Engineer: The target is the NADH dehydrogenase (ubiquinone) 24 kDa subunit from Eubacteriales: MGDKCKCHSQLSAELLSQVDKIIEPSSGRSGNLIQVLHRVQELVGYLPREVQVRVAEGLNVPLSIVYGVVSFYSFFNVLPKGKHTINVCTGTACYVRGAKQLINNIQDQLDIKTGGTTSDGQFSLGMVRCVGACGLGPVVTINEDVHAQVRPEKIDGILAKYSKE

The starting minibinder is: SNAFMKRMIYLMDELLVMMMENAGKDPEVVRRRFVEIVGGTTEEEKEILRRFAKVIGEAMANQ

The two are predicted to dock like this:
């Protein structure tokens, strides 16, 4: 509670000014909402509530609609991206070889859901379709490293390689 | 590689504007405009756009 570093108020004034510059050309034009959100996420890395409010106000779109858009499309992230990005291949071959169980194990181990980032900022968890190695499934990528034939009980060891860096 | 995503984004933005412009009006007008907007899409794409429209409709009802 007293030491919480929520995303609210962590954005610098200069970053928010750059967000405003992305919004300004579309000011008052709701037809660019998703395009603006996409560009803002490319700049900031995620779409925290403060940023969503700025976009809603700048485009004159109700915040509930902005939140609905952000929540609908899995491309958008409302939490900061972690230092390491974990992706589990969910292509058909990997799924039948246990990708679902692997996702569940990682969610439980890291105490996050897909699309989320751990509270210590170390890991983000996502899903990808085909990574070109489905015959070696289940496949997990962490950043650019490919881990093949990953069993759920091996996840701790794999993640430990990335911790404390 | 993102041509699909760019097309879907433009269609979703167009649907959003159409739905906001027709909020509270005859539902058949909205359905007709939806069909016109998605007329060149695959059935898989149409299903995604229908789900998007549902989310937006719910968000509009709650504002």
């Amino acid at each position: 509670m007293g030491d919480k570093c929520k995303c609210h108020s962590q954005l610098s004034a200069e970053l928010l000014s750059q967000v405003d510059k992305i919004i300004e050309p579309s000011s008052g034009r709701s037809g660019n909402l998703i395009q603006v959100l996409h560009r803002v996420q490319e700049l900031v890395g995620y779409l925290p509530r403060e940023v969503q409010v700025r976009v809603a106000e700048g485009l004159n779109v109700p915040l509930s609609i902005v939140y609905g858009v952000v929540s609908f499309y899995s491309f958008f992230n409302v939490l900061p991206k972690g230092k390491h990005t974990i992706n589990v291949c969910t292509g058909t071959a990997c799924y039948v070889r246990g990708a679902k169980q692997l996702i569940n194990n990682i969610q439980d181990q890291l105490d996050i859901k897909t699309g989320g980032t751990t509270s210590d900022g170390q890991f983000s968890l996502g899903m990808v379709r085909c990574v070109g190695a489905c015959g070696l499934g289940p496949v997990v990528t962490i950043n650019e490293d490919v881990h093949a034939q990953v069993r759920p009980e091996k996840i701790d060891g794999i993640l430990a390689k990335y911790s404390k860096e | 590689s993102n041509a699909f995503m760019k097309r879907m984004i433009y269609l979703m933005d167009e649907l959003l504007v159409m739905m906001m412009e027709n909020a509270g009006k005859d539902p058949e007008v909205v359905r007709r405009r939806f069909v016109e907007i998605v007329g060149g899409t695959t059935e898989e794409e149409k299903e995604i756009l229908r789900r998007f429209a549902k989310v937006i409709g719910e968000a509009m009802a709650n504002q």

Where do they meet?

Analyst: The site includes a target loop at S30 to N32, the helix that follows with L33, I34 and Q35, and a helical face bearing I65, G68, V69 and F72, with Y73 and F75 just beyond. The binder covers it with helices 1 and 3. All structures and outcomes here are computed, with binding effects estimated by scoring modelled interfaces rather than measured.

Engineer: The first round changes V to E at position 17, in helix 1. What happens?

Analyst: The variant is predicted to bind more tightly and becomes the current lead. Valine only grazes the target's S30 and G31, whereas glutamate rests against G31. Its extra length probably helps it reach this polar loop.

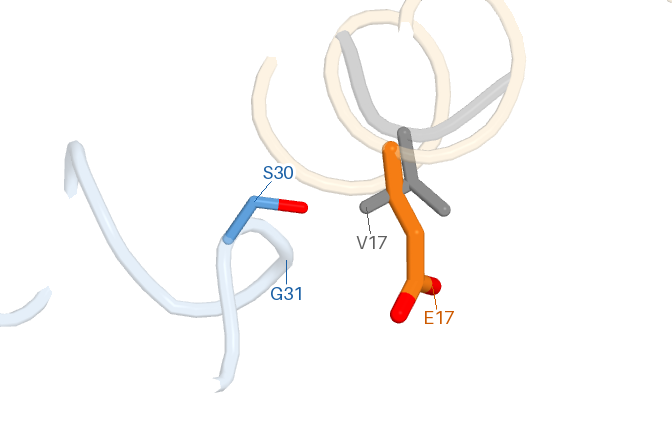
V to E at position 17 near target S30 and G31, with the old side chain gray, the new one orange and target residues blue. Only one of the repeated predictions is pictured each time, with dashes for its possible hydrogen bonds; a bond that most other predictions lack is treated as absent in the text.

Engineer: What about R to A at position 51, in helix 3?

Analyst: The score is about level, so the current lead stays. Alanine touches the target's F72 just as arginine does, suggesting that the long, charged end of the side chain adds little.

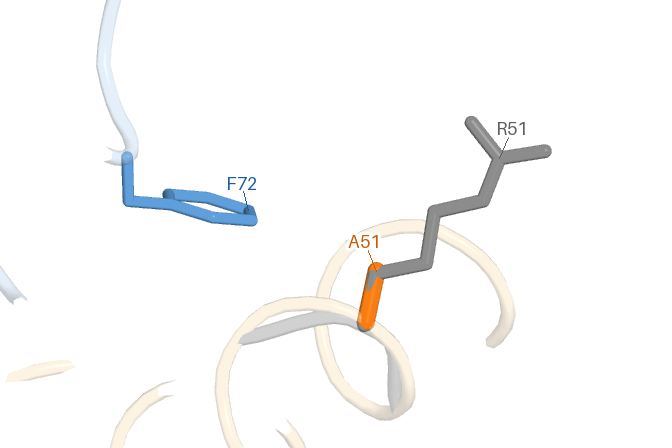
R to A at position 51 beside target F72, with the old binder laid onto the new pose.

Engineer: And R to I at position 51, together with Q to N at position 63?

Analyst: That pair is inferior by the score and is dropped. I51 still meets the target's F72, but the binder's I48 loses touch with that ring. At the binder's tail, N63 stays on target P62 and adds a hydrogen bond to S64. The new bond is evidently not enough, though neither mutation can be blamed separately.

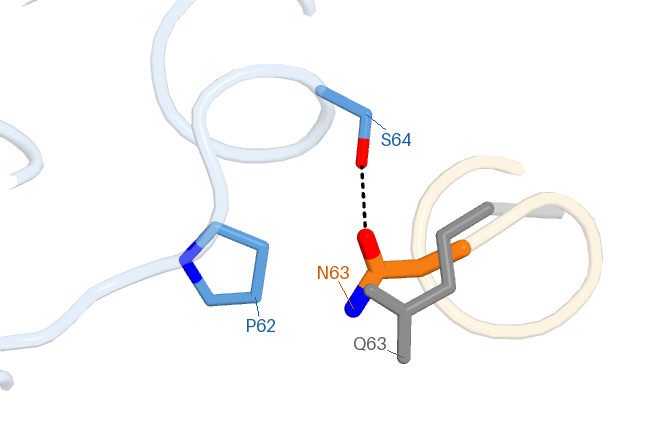
Q to N at position 63, with target P62 and S64.

Engineer: How does M to Y at position 12, in helix 1, fare?

Analyst: Binding is predicted to be weaker, so methionine stays. Tyrosine keeps the contacts with target I34 and F72 and also reaches Y73, while the binder's A59 loses its backbone hydrogen bond to target S64. A bulky, rigid ring here may shift how the binder sits.

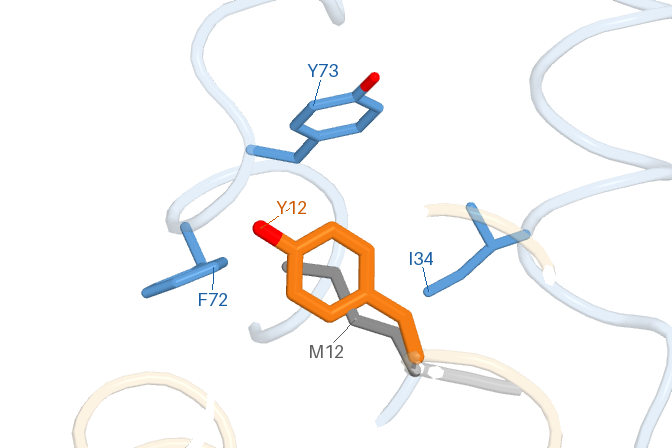
M to Y at position 12, among target I34, F72 and Y73.

Engineer: Suppose we change Q to L at position 63.

Analyst: Predicted binding is essentially unchanged, and the mutation is not kept. Either residue lies against the target's P62. The binder's V55 leaves target F72, and the bond from A59 to target S64 disappears again, so losing that bond is unlikely to explain the previous round by itself.

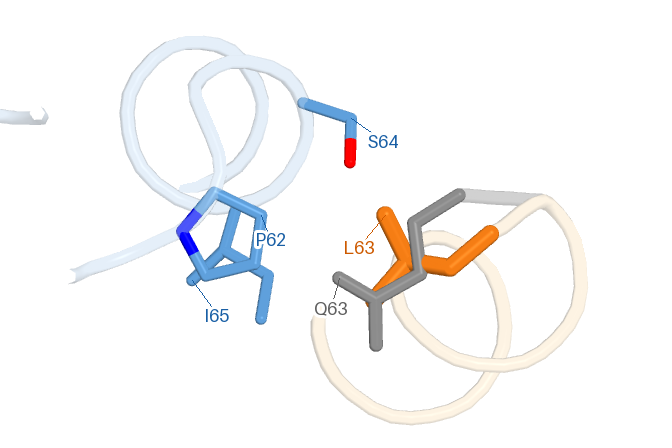
Q to L at position 63, near target P62, S64 and I65.

Engineer: What comes of E to R at position 14, in helix 1?

Analyst: It is superior by the score and joins E17 in the current lead. The glutamate has no lasting contact with the target, but arginine hydrogen-bonds to the backbone of G31. A long hydrogen-bond donor suits an exposed loop backbone, which plausibly outweighs the binder's I48 slipping off target F72.

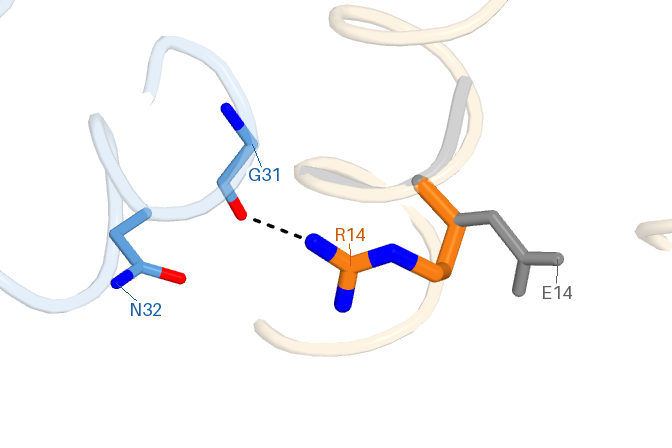
E to R at position 14, with target G31 and N32.

Engineer: Now E to V at position 17, restoring the original residue?

Analyst: The reversal is predicted to bind more weakly, so E17 remains. Valine only brushes target S30 and G31, and the binder's R14 loses its bond to G31, although I48 regains target F72. E17 sits about a helical turn from R14 and may help orient it.

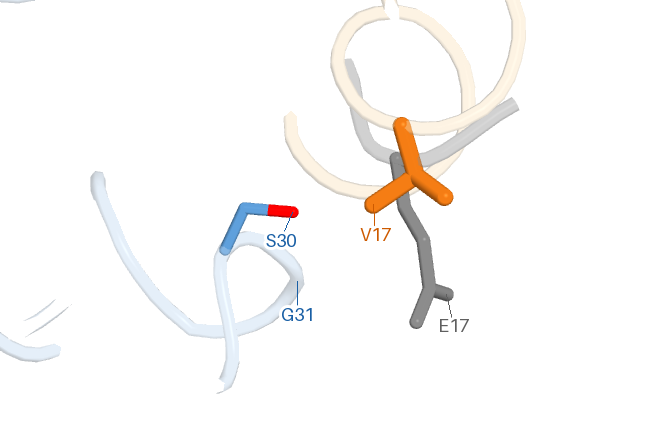
E to V at position 17, beside target S30 and G31.

Engineer: This round combines M to E at position 5 with V to M at position 55. What is the result?

Analyst: Together they are predicted to bind more tightly, and both enter the current lead. In helix 1, position 5 trades packing against target F75 for a hydrogen bond to Y73. In helix 3, methionine keeps valine's contacts with target G68 and F72 and extends to V69. A flexible nonpolar chain may fill the space over that glycine better, but either mutation could account for the gain.

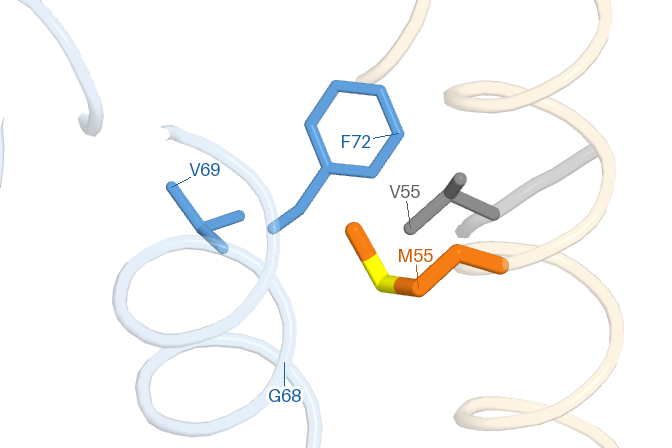
V to M at position 55, against target G68, V69 and F72.

Engineer: What about L to K at position 16 with A to E at position 59?

Analyst: This variant is far inferior by the score and is discarded. In the current lead, L16 nestles against target L33 and I65, and A59 also touches I65. The variant has no reliably predicted placement, so its contacts cannot be read. Putting charges against that nonpolar patch is a likely cause, though their separate effects are unknown.

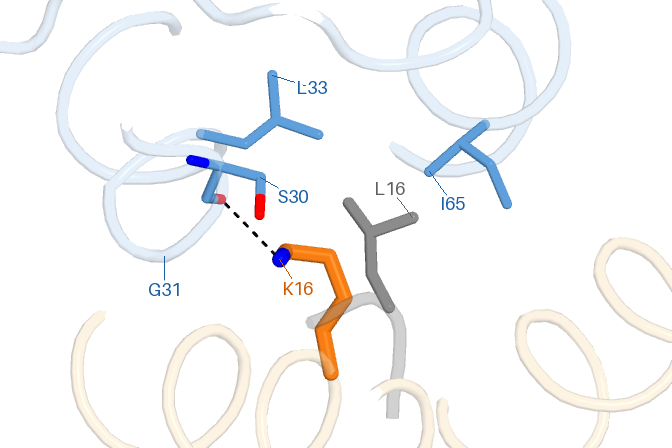
L to K at position 16, with target S30, G31, L33 and I65.

Engineer: How does E to V at position 17 do now that E5 and M55 are present?

Analyst: Once more the prediction is weaker binding, and glutamate stays. Valine does contact target G31 this time, yet the binder's R14 again loses its bond there, and M20 loses target V61. Simply touching G31 seems insufficient, which supports the idea that E17 also steadies its neighbour.

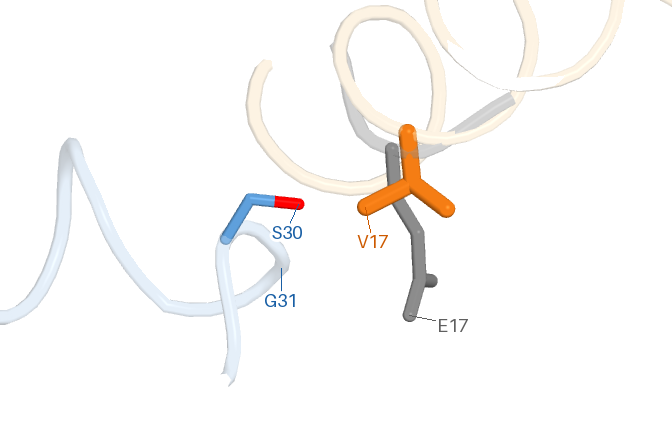
E to V at position 17, near target S30 and G31.

Engineer: Take D to E at position 13 and M to H at position 20, both in helix 1.

Analyst: The combination is inferior by the score and is not retained. D13 hydrogen-bonds to the backbone of target L33, I34 and Q35. The longer glutamate loses the L33 bond while adding one to the Q35 side chain. H20 hydrogen-bonds to target S30 but gives up methionine's packing on V61 and I65. Elsewhere, the binder's A59 gains packing and a backbone bond with target S64, and I9 loses target Q35. A poorer backbone fit, lost nonpolar contact or both could be responsible.

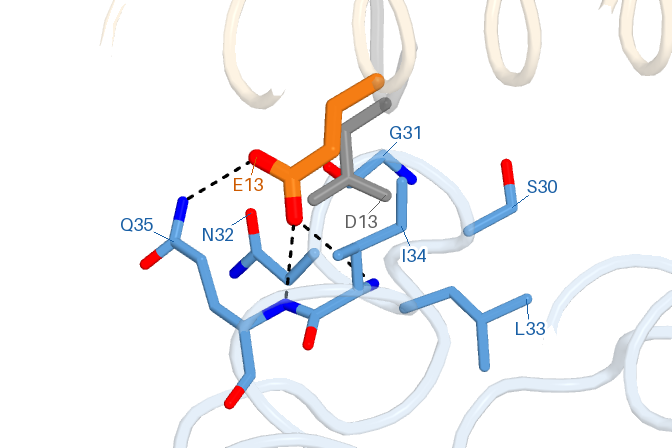
D to E at position 13, alongside target S30 through Q35.

Engineer: Does I to R at position 48, in helix 3, matter?

Analyst: It is roughly tied by the score, so isoleucine stays. I48 leans on target F72, while arginine only skims F72 and Y73. That contact appears dispensable.

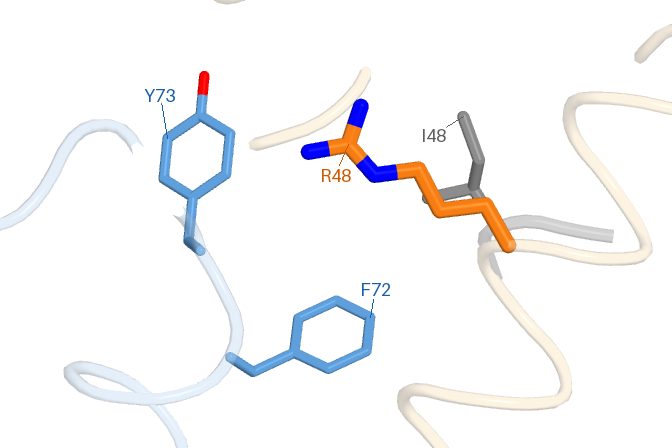
I to R at position 48, near target F72 and Y73.

Engineer: And M to G at position 12?

Analyst: This is predicted to bind far more tightly and becomes the current lead. Methionine packs against target I34 and F72, whereas glycine scarcely touches I34 and Y73. The gains are elsewhere: the binder's M8 forms a backbone hydrogen bond with target Y73, I9 reaches F75, and F52 reaches Y73, although E5 loses its bond to Y73. Glycine usually destabilizes a helix, but here removing the side chain seems to let the surfaces settle closer. That also fits the weaker prediction for bulky tyrosine.

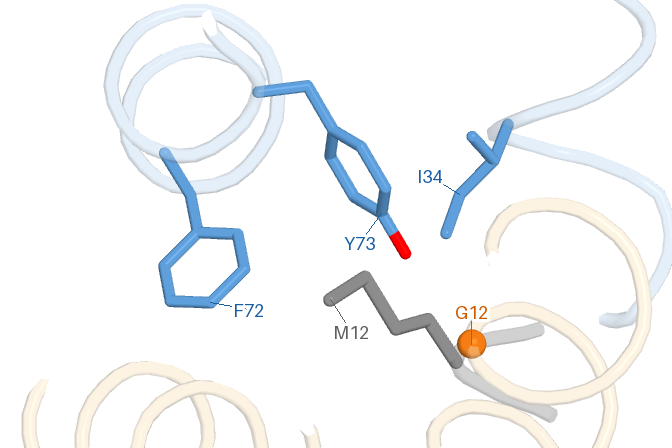
M to G at position 12, with target I34, F72 and Y73.

Engineer: What does I to T at position 9, in helix 1, do?

Analyst: The score hardly moves, and isoleucine is retained. Both residues contact target I34, Q35 and H38. Threonine gives up F75 but hydrogen-bonds to H38, perhaps an even exchange where polar and nonpolar surfaces meet.

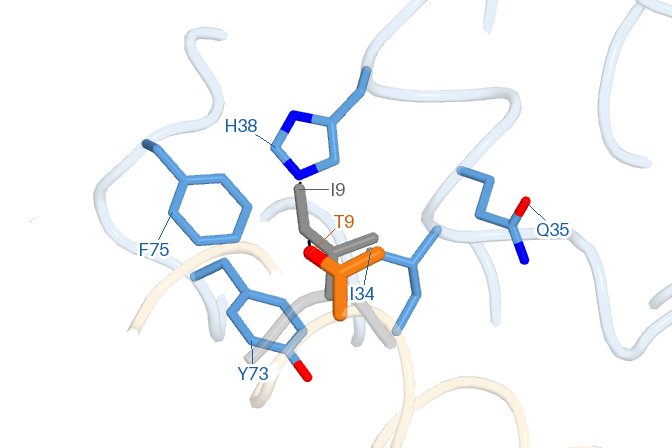
I to T at position 9, among target I34, Q35, H38, Y73 and F75.

Engineer: How about D to Y at position 13 with R to T at position 51?

Analyst: Predicted binding is far weaker, and neither is kept. No dependable pose emerges. In the current lead, D13 bonds to the target backbone from L33 to Q35, and R51 lies on F72. Since position 51 tolerates alanine, I suspect the large ring replacing aspartate, but this pair does not prove it.

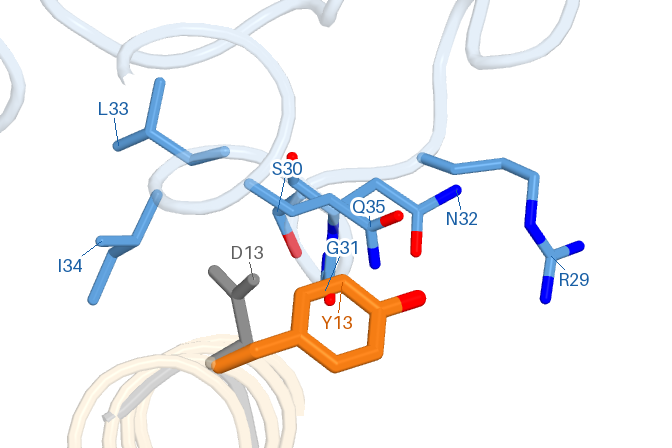
D to Y at position 13 near target R29 through Q35, with the variant laid onto the earlier design's pose.

Engineer: And E to D at position 5 with D to K at position 13?

Analyst: By the score this is far inferior, so the current lead stands. E5 rests on target F75 beforehand, but the variant's placement is too uncertain to assign contacts. The backbone NH groups at the start of a helix, as around target L33, suit a carboxylate, and lysine cannot accept their hydrogen bonds. That is a plausible explanation, although D5 may contribute.

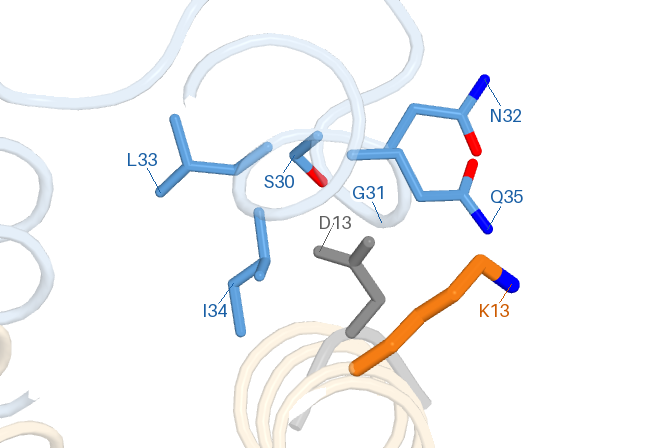
D to K at position 13, with target S30 through Q35.

Engineer: What follows from I to F at position 56, in helix 3?

Analyst: Predicted binding is much the same, and the mutation is left out. Isoleucine hardly reaches target I65 and V69, while phenylalanine packs against I65. Nearby, the binder's L16 moves from target L33 to S30, M20 exchanges S30 for P62, and A59 gains packing on S64. The ring seems to redistribute contacts without a net benefit.

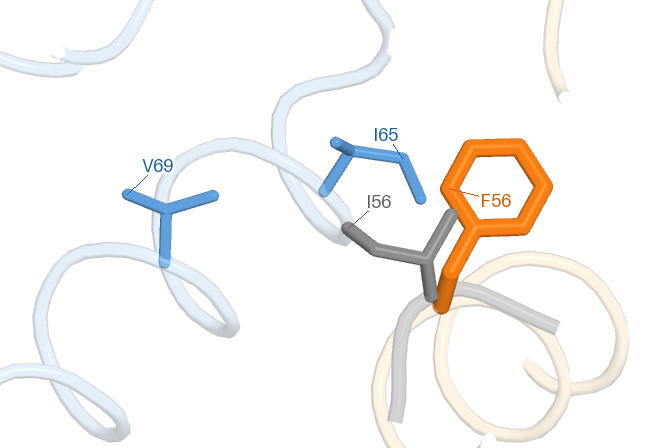
I to F at position 56, beside target I65 and V69.

Engineer: Which design comes out best overall?

Analyst: The one carrying E5, G12, R14, E17 and M55, which is far superior to the start by the score and has a confidently predicted interface: SNAFEKRMIYLGDRLLEMMMENAGKDPEVVRRRFVEIVGGTTEEEKEILRRFAKMIGEAMANQ

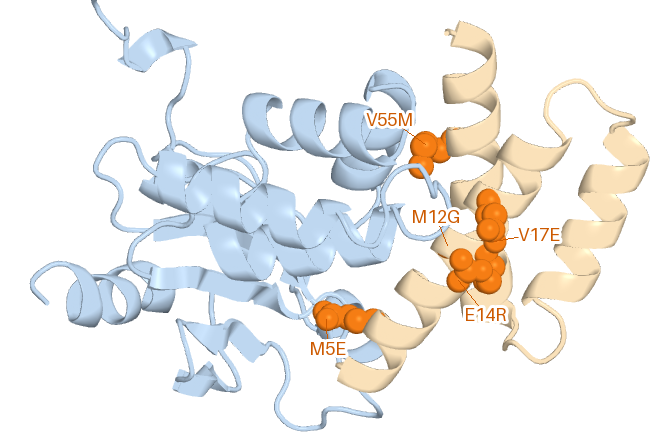
The final complex, with the target pale blue, the binder pale orange and side chains that differ from the start as orange spheres.

Engineer: So what does this target want from a binder?

Analyst: The predictions favor a polar grip on the region around target G31: a short carboxylate at binder position 13 for the L33 to Q35 backbone, arginine at 14 for G31, and glutamate at 17. Beside it, they favor nonpolar residues, with binder L16, A59 and M60 on target I65, M20 on V61, and F52 and M55 over V69 and F72. M55 is supported only jointly with E5, while F52 and M60 are never varied. Position 12 does best with no side chain, apparently making room near target Y73. Positions 9, 48, 51, 56 and 63 each tolerate a substitution.

The predictions argue against bulk at 12 and valine at 17. On the evidence of paired mutations only, they also argue against replacing D13, making 20 polar, or putting charges at 16 and 59.